Q: A tryptophan stands out among the helices and short strand that form this site on transposase OrfAB, subunit B, from Morganellaceae. What suits the surface around it?

The target is: MWVTKPPAGGTSLSPGRERSAGLPSPNRLKQQFSPNAPNTQWCGDMTYIRIHDGWCYLATVIDLFSRRVVGMAISVSPDAELVCRALNNALETRHIKGRLIFHSDQGSQYSSNKFRRLLWRNKIIQSMSRRGHCLDNALMERVFRSLKSEWIPPEGYRDIHDAIRDITQYLGGYYNHIRPHRFNGGISPAEYERQWEEARNVSGIS

The starting binder is: MSDDERDRERFRELSNEIFEREFERVKAELDPGGELSPEDLAELQRRLFRLFQQVPSWEDLERARRQ

Folding the sequences together gives this model.
């Protein structure tokens, strides 16, 4: 479990109780099953996407149990509102039964009062990596790399409308439901969660 | 072509009609006059993402395409 000190604002973690999760061994990172459940640890990150008139920005929220993209948002402004919308998007579709940790880098969007207040309202514990050193950075980078290398046209999109249409189709559809993941044993994130739900008699997302 | 490329092509073919239909329906509902505000764009993205969270299999995608 990743635990970092939150920014100022009263959500600080208890001293000495949490430590960063040990780096997973390569075999544990490649295994399709984990003792953890969905909706216990989410990770957020952002990237930029080329459009004709410059850039738009994509924020994603990924469930670390399955590597499923559970929330996303796209905007011309890389601000706190963007990451809040990605989180709200995830909260609309996921049923959280217990403790949830949201992990990110120390970006200004994730340390903003707006974002921290949203986490507080939803009883989500904030975790932040040390600068430039985060195990889950590699996971988030892989999602963005897959999107950019196998889906997004080399020339980028004409405008933000095209970006929204195409990227939502990829992340919400192809990536989550079709794309095989080696770490899930060659099945998609959504199928990995479905198998977990059946094994546990737990209804996940409805 | 590789299996991955084939799957991506199949997905795009199956999803394009569904996406185009829903994209235009939601766009017309939010702003029938043409341009979407930033708030409308956010709502559009939110609805499209939710749509695809509810289509878990190739069979479900094929069924949705044909409707």
């Amino acid at each position: 479990m990743w635990v970092t000190k939150p920014p100022a604002g009263g959500t600080s973690l208890s001293p000495g109780r949490e430590r960063s999760a040990g780096l997973p061994s390569p075999n544990r990172l490649k295994q399709q099953f984990s003792p953890n459940a969905p909706n216990t640890q989410w990770c957020g990150d952002m990237t930029y996407i080329r459009i004709h008139d410059g850039w738009c920005y994509l924020a994603t929220v990924i469930d670390l149990f399955s590597r499923r993209v559970v929330g996303m948002a796209i905007s011309v402004s890389p601000d706190a509102e963007l990451v809040c919308r990605a989180l709200n998007n995830a909260l609309e579709t996921r049923h959280i039964k217990g403790r949830l940790i949201f992990h990110s880098d120390q970006g200004s969007q994730y340390s903003s009062n707006k974002f921290r207040r949203l986490l507080w309202r939803n009883k989500i514990i904030q975790s932040m990596s040390r600068r430039g050193h985060c195990l889950d950075n590699a996971l988030m980078e892989r999602v963005f790399r897959s999107l950019k290398s196998e889906w997004i046209p080399p020339e980028g999109y004409r405008d933000i409308h095209d970006a929204i249409r195409d990227i939502t189709q990829y992340l919400g559809g192809y990536y989550n439901h079709i794309r095989p993941h080696r770490f899930n044993g060659g099945i998609s994130p959504a199928e990995y969660e479905r198998q977990w739900e059946e094994a546990r008699n737990v209804s996940g997302i409805s | 072509m590789s299996d991955d490329e084939r799957d991506r092509e199949r997905f795009r073919e199956l999803s394009n009609e569904i996406f185009e239909r829903e994209f235009e329906r939601v766009k017309a509902e939010l702003d029938p006059g043409g341009e979407l505000s930033p708030e409308d764009l956010a709502e559009l993205q939110r609805r499209l993402f939710r749509l695809f969270q509810q289509v878990p299999s190739w069979e479900d995608l094929e069924r949705a395409r044909r409707q």

A: This 67-residue minibinder has three helices, and its mutants offer clues. Every structure and effect on binding here comes from a prediction model, so each is presumably a fair guess, but none is a measurement. Each mutant is made from and compared with the reference, meaning the best design so far.

Q: What does R46->S do in the binder's second helix?

A: It scores about level with the reference, so R46 stays. The arginine lies against target E92 and forms a salt bridge with it. Serine instead hydrogen-bonds to target N89 and E92, while binder R50 gains contact with target T93. The new interactions may offset the lost charge pair.

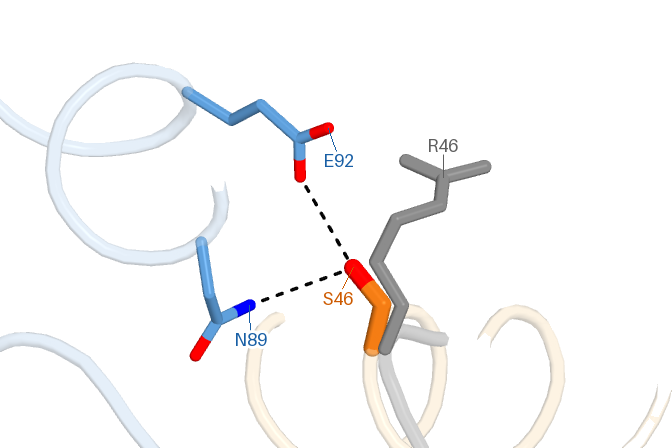
R46->S beside target N89 and E92, with the old side chain gray, the new one orange and target residues blue. Each close-up shows one of several predicted models, with close polar atoms joined by dashes; the description keeps to bonds found in a majority of the models.

Q: And F19->M, in the first helix?

A: This mutant scores above the reference and takes its place. Phenylalanine rests against target R165 and Q169; methionine keeps both and also reaches T168, perhaps because a flexible chain follows this helical surface better than a rigid ring. Elsewhere, binder F23 gains contact with target H161, and binder Q45 moves its hydrogen bond from the backbone of target M72 to that of I74.

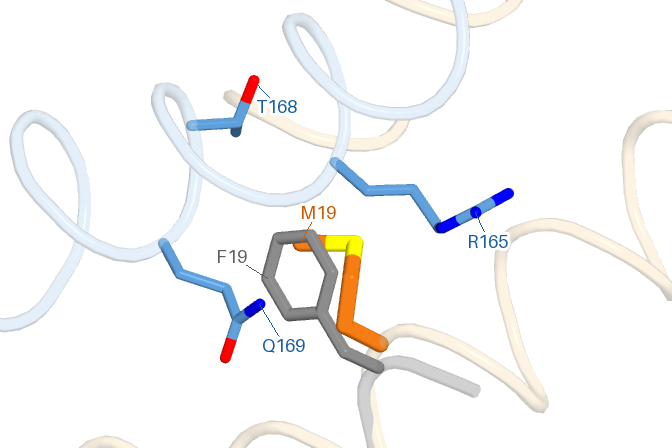
F19->M with target R165, T168 and Q169.

Q: How does Q53->M fare in the second helix?

A: It scores about the same, and Q53 is retained. In the current reference, glutamine touches target T93. The methionine mutant gives that up and hydrogen-bonds to target H177 through its backbone, an interaction that needs no particular side chain.

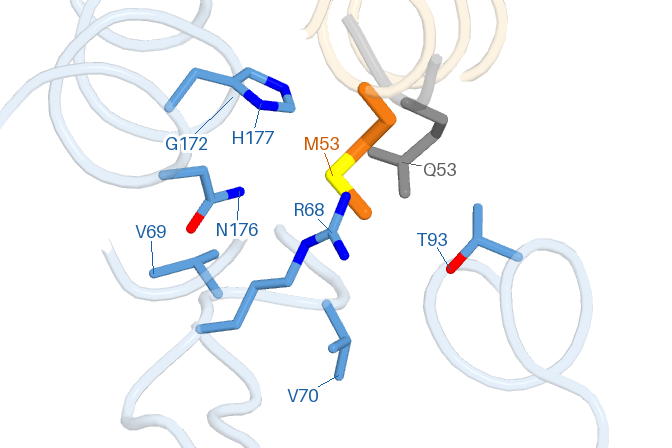
Q53->M amid target residues including T93, N176 and H177.

Q: What about Q45->R, in the same helix?

A: That scores far below the reference. Glutamine fits against target I74 and I164 and bonds to the I74 backbone. Arginine contacts target M72, A73 and I164, with hydrogen bonds to N89 and the M72 backbone. Those contacts alone don't explain so large a drop, though a longer, charged side chain may be costly to accommodate between the target's strand and helix.

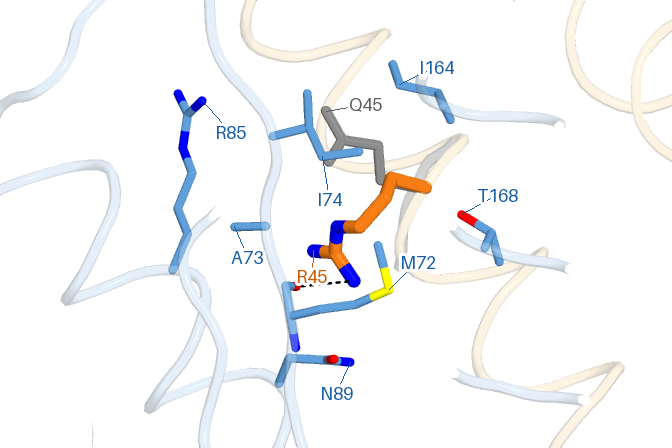
Q45->R with nearby target residues including M72, A73, I74, N89 and I164.

Q: What happens with L41->F, earlier in that helix?

A: The score is essentially unchanged, so leucine remains. It sits against target I160 and I164, and phenylalanine covers both while adding H161. This hydrophobic patch seems to accept a larger group without rewarding it.

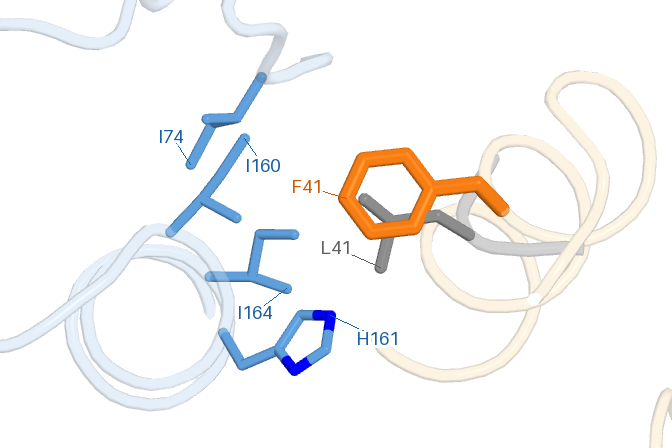
L41->F near target I74, I160, H161 and I164.

Q: And E35->Q, in a binder loop?

A: It scores on a par with the reference and is not kept. Neither side chain makes lasting contact with the target, which probably explains why removing the charge matters little.

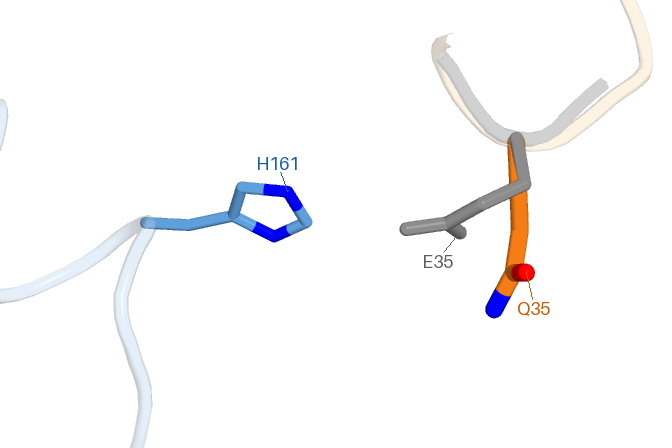
E35->Q with target H161 in view.

Q: How does M19->Y compare, in the first helix?

A: It scores below the reference. Methionine touches target R165, T168 and Q169, whereas tyrosine keeps only R165 of these and hydrogen-bonds to target H161. Binder F23 also loses contact with target R165. Both aromatic residues tried at position 19 trail methionine, suggesting that a pliable chain fits better here, even when the ring brings a hydrogen bond.

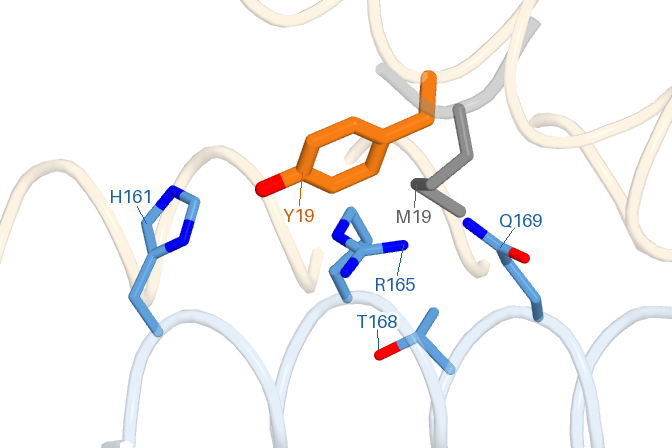
M19->Y with target H161, R165, T168 and Q169.

Q: What comes of L48->V, in the second helix?

A: Valine scores below leucine. Leucine only grazes target I164 and T168. Valine settles against T168, but binder M19 loses its own contact with that threonine. The shorter, beta-branched residue may disturb the neighboring packing, and it is generally less comfortable in a helix.

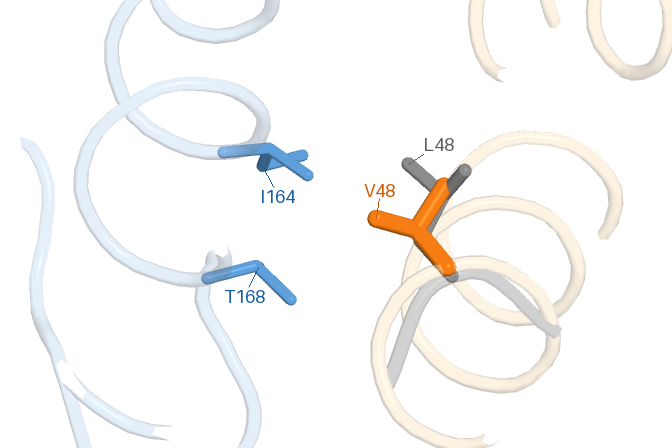
L48->V beside target I164 and T168.

Q: And W58->I, in the third helix?

A: The two score about alike, and W58 stays. Tryptophan leans on target I178, while isoleucine has no persistent target contact. Binder Q53 picks up hydrogen bonds to target N176 and H177, which may compensate.

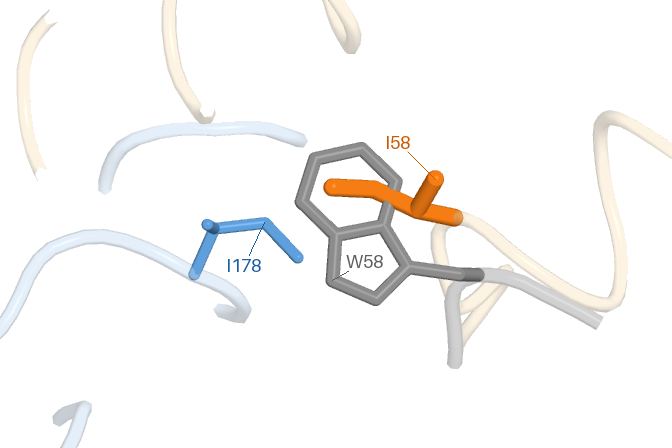
W58->I with target I178.

Q: What does R12->Y do in the first helix?

A: It roughly ties with the reference, which stands. Arginine lies against target W151, bonds to its backbone and forms a salt bridge with target D166. Tyrosine keeps only the packing against W151, and binder R8 loses its salt bridge to target E150 too. New contacts, from binder D4 to target P180 and binder Q45 to target M72, may balance these losses, or the charge pairs may contribute little alone.

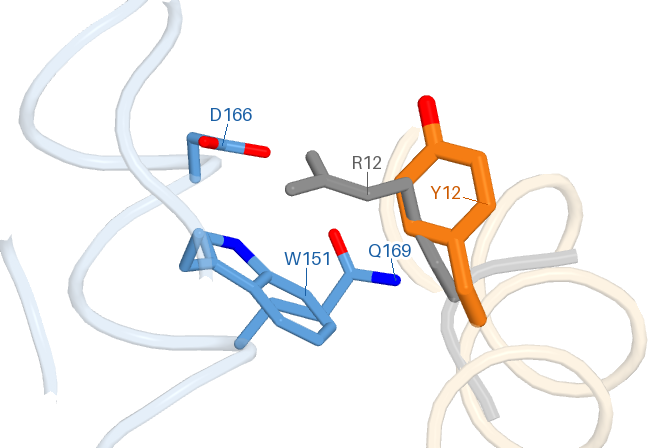
R12->Y near target W151, D166 and Q169.

Q: What about F11->L, next door?

A: This mutant scores below the reference. The phenylalanine ring spans target Q169, G173, Y174 and I178, but leucine reaches only I178. Binder R8 also shifts, losing its hold on target E150. Because glycine has no side chain, G173 plausibly leaves a shallow hollow that a broad ring covers better.

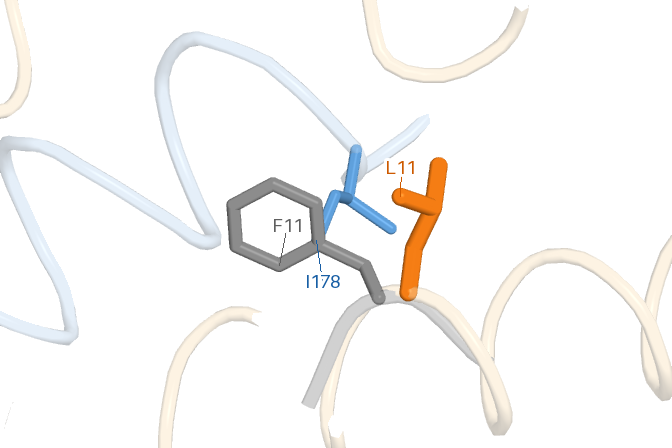
F11->L beside target I178, with the old binder laid onto the new pose.

Q: And S15->L, one turn along?

A: Leucine scores below serine. The small hydroxyl group hydrogen-bonds to target Q169. Leucine loses that bond and contacts target G173, Y174 and I178, the patch that binder F11 already covers, while binder R8 lets go of target E150. Extra bulk here seems to unsettle the helix's fit despite adding hydrophobic contact.

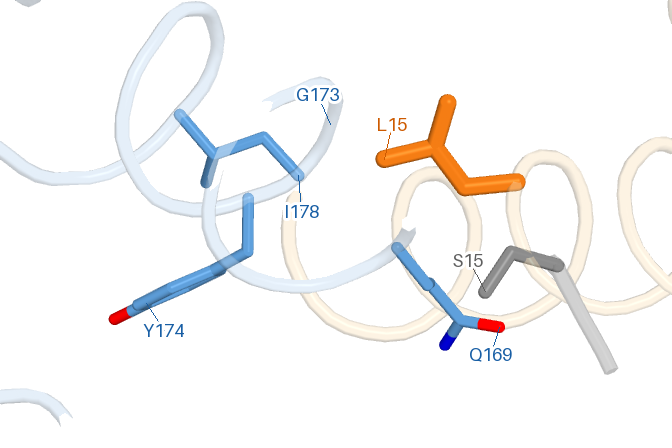
S15->L with target Q169, G173, Y174 and I178.

Q: How does E24->A fare, later in the first helix?

A: Its score hardly differs, and E24 remains. Neither glutamate nor alanine engages the target consistently, so this position appears to lie outside the interface.

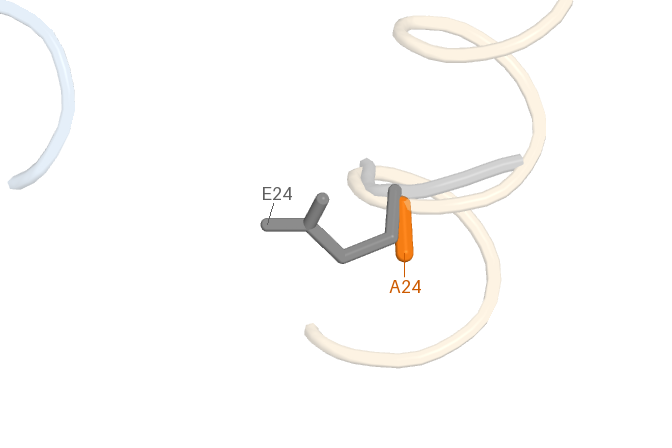
E24->A, with no target residue close enough to be drawn.

Q: What happens with R8->Y, early in that helix?

A: It scores below the reference. Arginine lies along target E150, W151 and Y174, bonding to the E150 backbone and pairing with its charge. Tyrosine keeps the aromatic neighbors but loses E150 entirely. Binder F11 also loses target I178, and binder R12 its bond to the target W151 backbone. Touching the aromatic residues is apparently not enough.

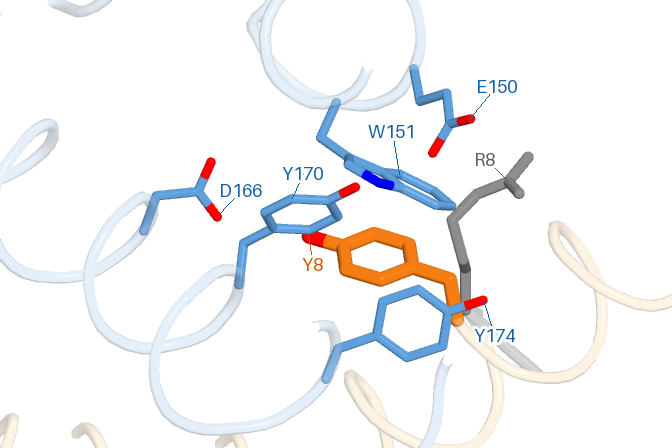
R8->Y among target E150, W151, D166, Y170 and Y174.

Q: And L41->R, in the second helix?

A: It scores even with the reference, so L41 stays. Arginine touches target I160 and I164 just as leucine does, presumably through the hydrocarbon part of its chain. With phenylalanine also tolerated, the position seems to accept quite different sources of nonpolar surface.

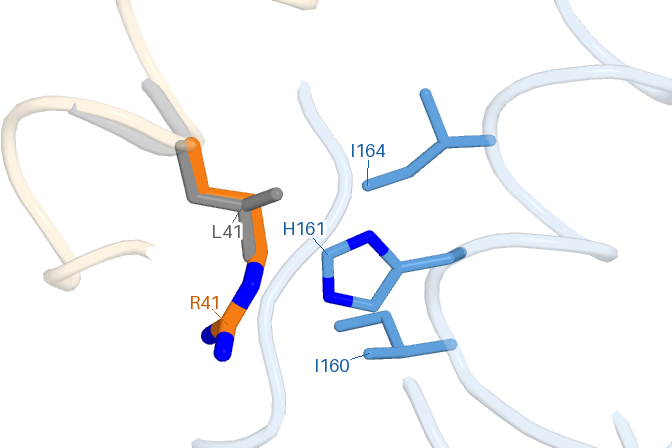
L41->R near target I160, H161 and I164.

Q: What comes of F23->D, in the first helix?

A: Aspartate scores above phenylalanine, and this mutant becomes the reference. The ring simply rests against target H161 and R165. Aspartate hydrogen-bonds to H161 and forms a salt bridge with R165 while still lying against it, so a negative charge probably suits this basic patch better. Other contacts adjust: binder Q45 bonds to the target M72 backbone again, and binder M19 loses target T168, so that particular contact seems dispensable.

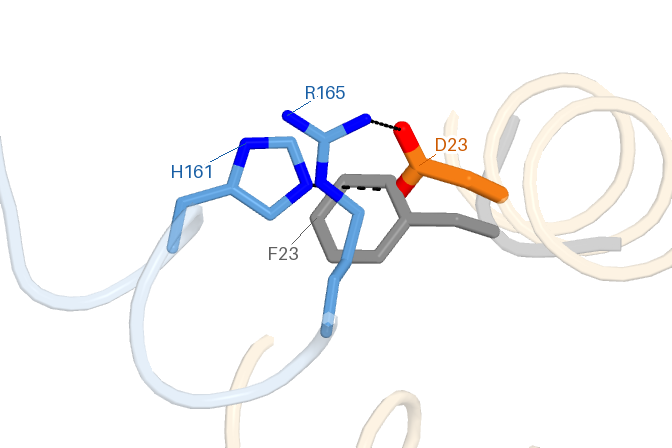
F23->D with target H161 and R165.

Q: How does R8->N compare, in the same helix?

A: The mutant scores below the new reference. Asparagine preserves arginine's hydrogen bond to the target E150 backbone and its contacts with W151 and Y174, and adds a bond to Y174. However, it loses both the packing against E150 and the salt bridge, and binder P56 loses target H177. Together with the tyrosine result, this suggests that arginine's combination of reach and charge matters.

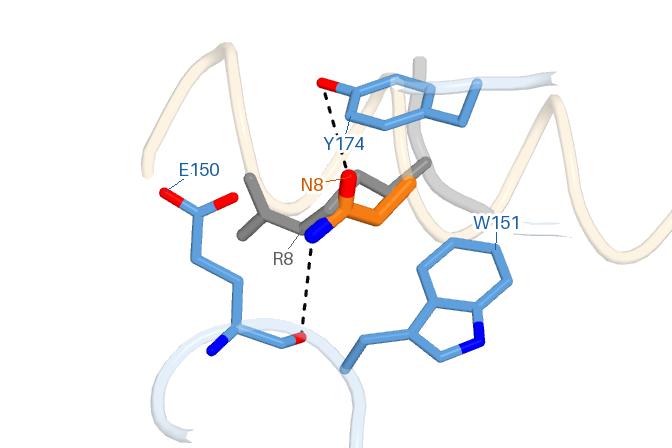
R8->N with target E150, W151 and Y174.

Q: Which design comes out best overall?

A: The one carrying F19->M and F23->D, which scores far above the start and has a confidently predicted interface.

Its sequence is: MSDDERDRERFRELSNEIMEREDERVKAELDPGGELSPEDLAELQRRLFRLFQQVPSWEDLERARRQ

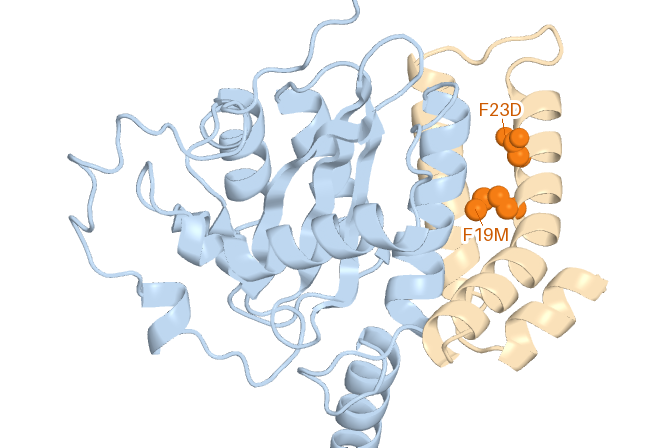
The whole final complex, with the target pale blue, the binder pale orange and the side chains that differ from the start as orange spheres.

Q: What does this target want from a binder?

A: Along the binder's first helix, the predictions favor arginine at 8 to reach target E150 beside W151 and Y174, an aromatic ring at 11 over target G173, and a small hydrogen-bonding residue at 15 facing target Q169. Further along, they favor flexible methionine at 19 and an acidic residue at 23 against target H161 and R165.

On the second helix, they prefer glutamine at 45, next to the target's strand, and leucine at 48. Binder F49 covers that strand and binder F52 lies over target G172 and G173, though no mutant tests either. Binder positions 12, 41, 46, 53 and 58 tolerate the substitutions tried, as do 24 and 35 away from the interface.

Above all, the predictions argue against arginine at binder position 45. They also disfavor tyrosine or asparagine at 8, leucine at 11 or 15, aromatic rings at 19 and valine at 48. Several of these make new contacts yet score below the reference, so a side chain is best judged by both its own chemistry and what happens to its neighbors.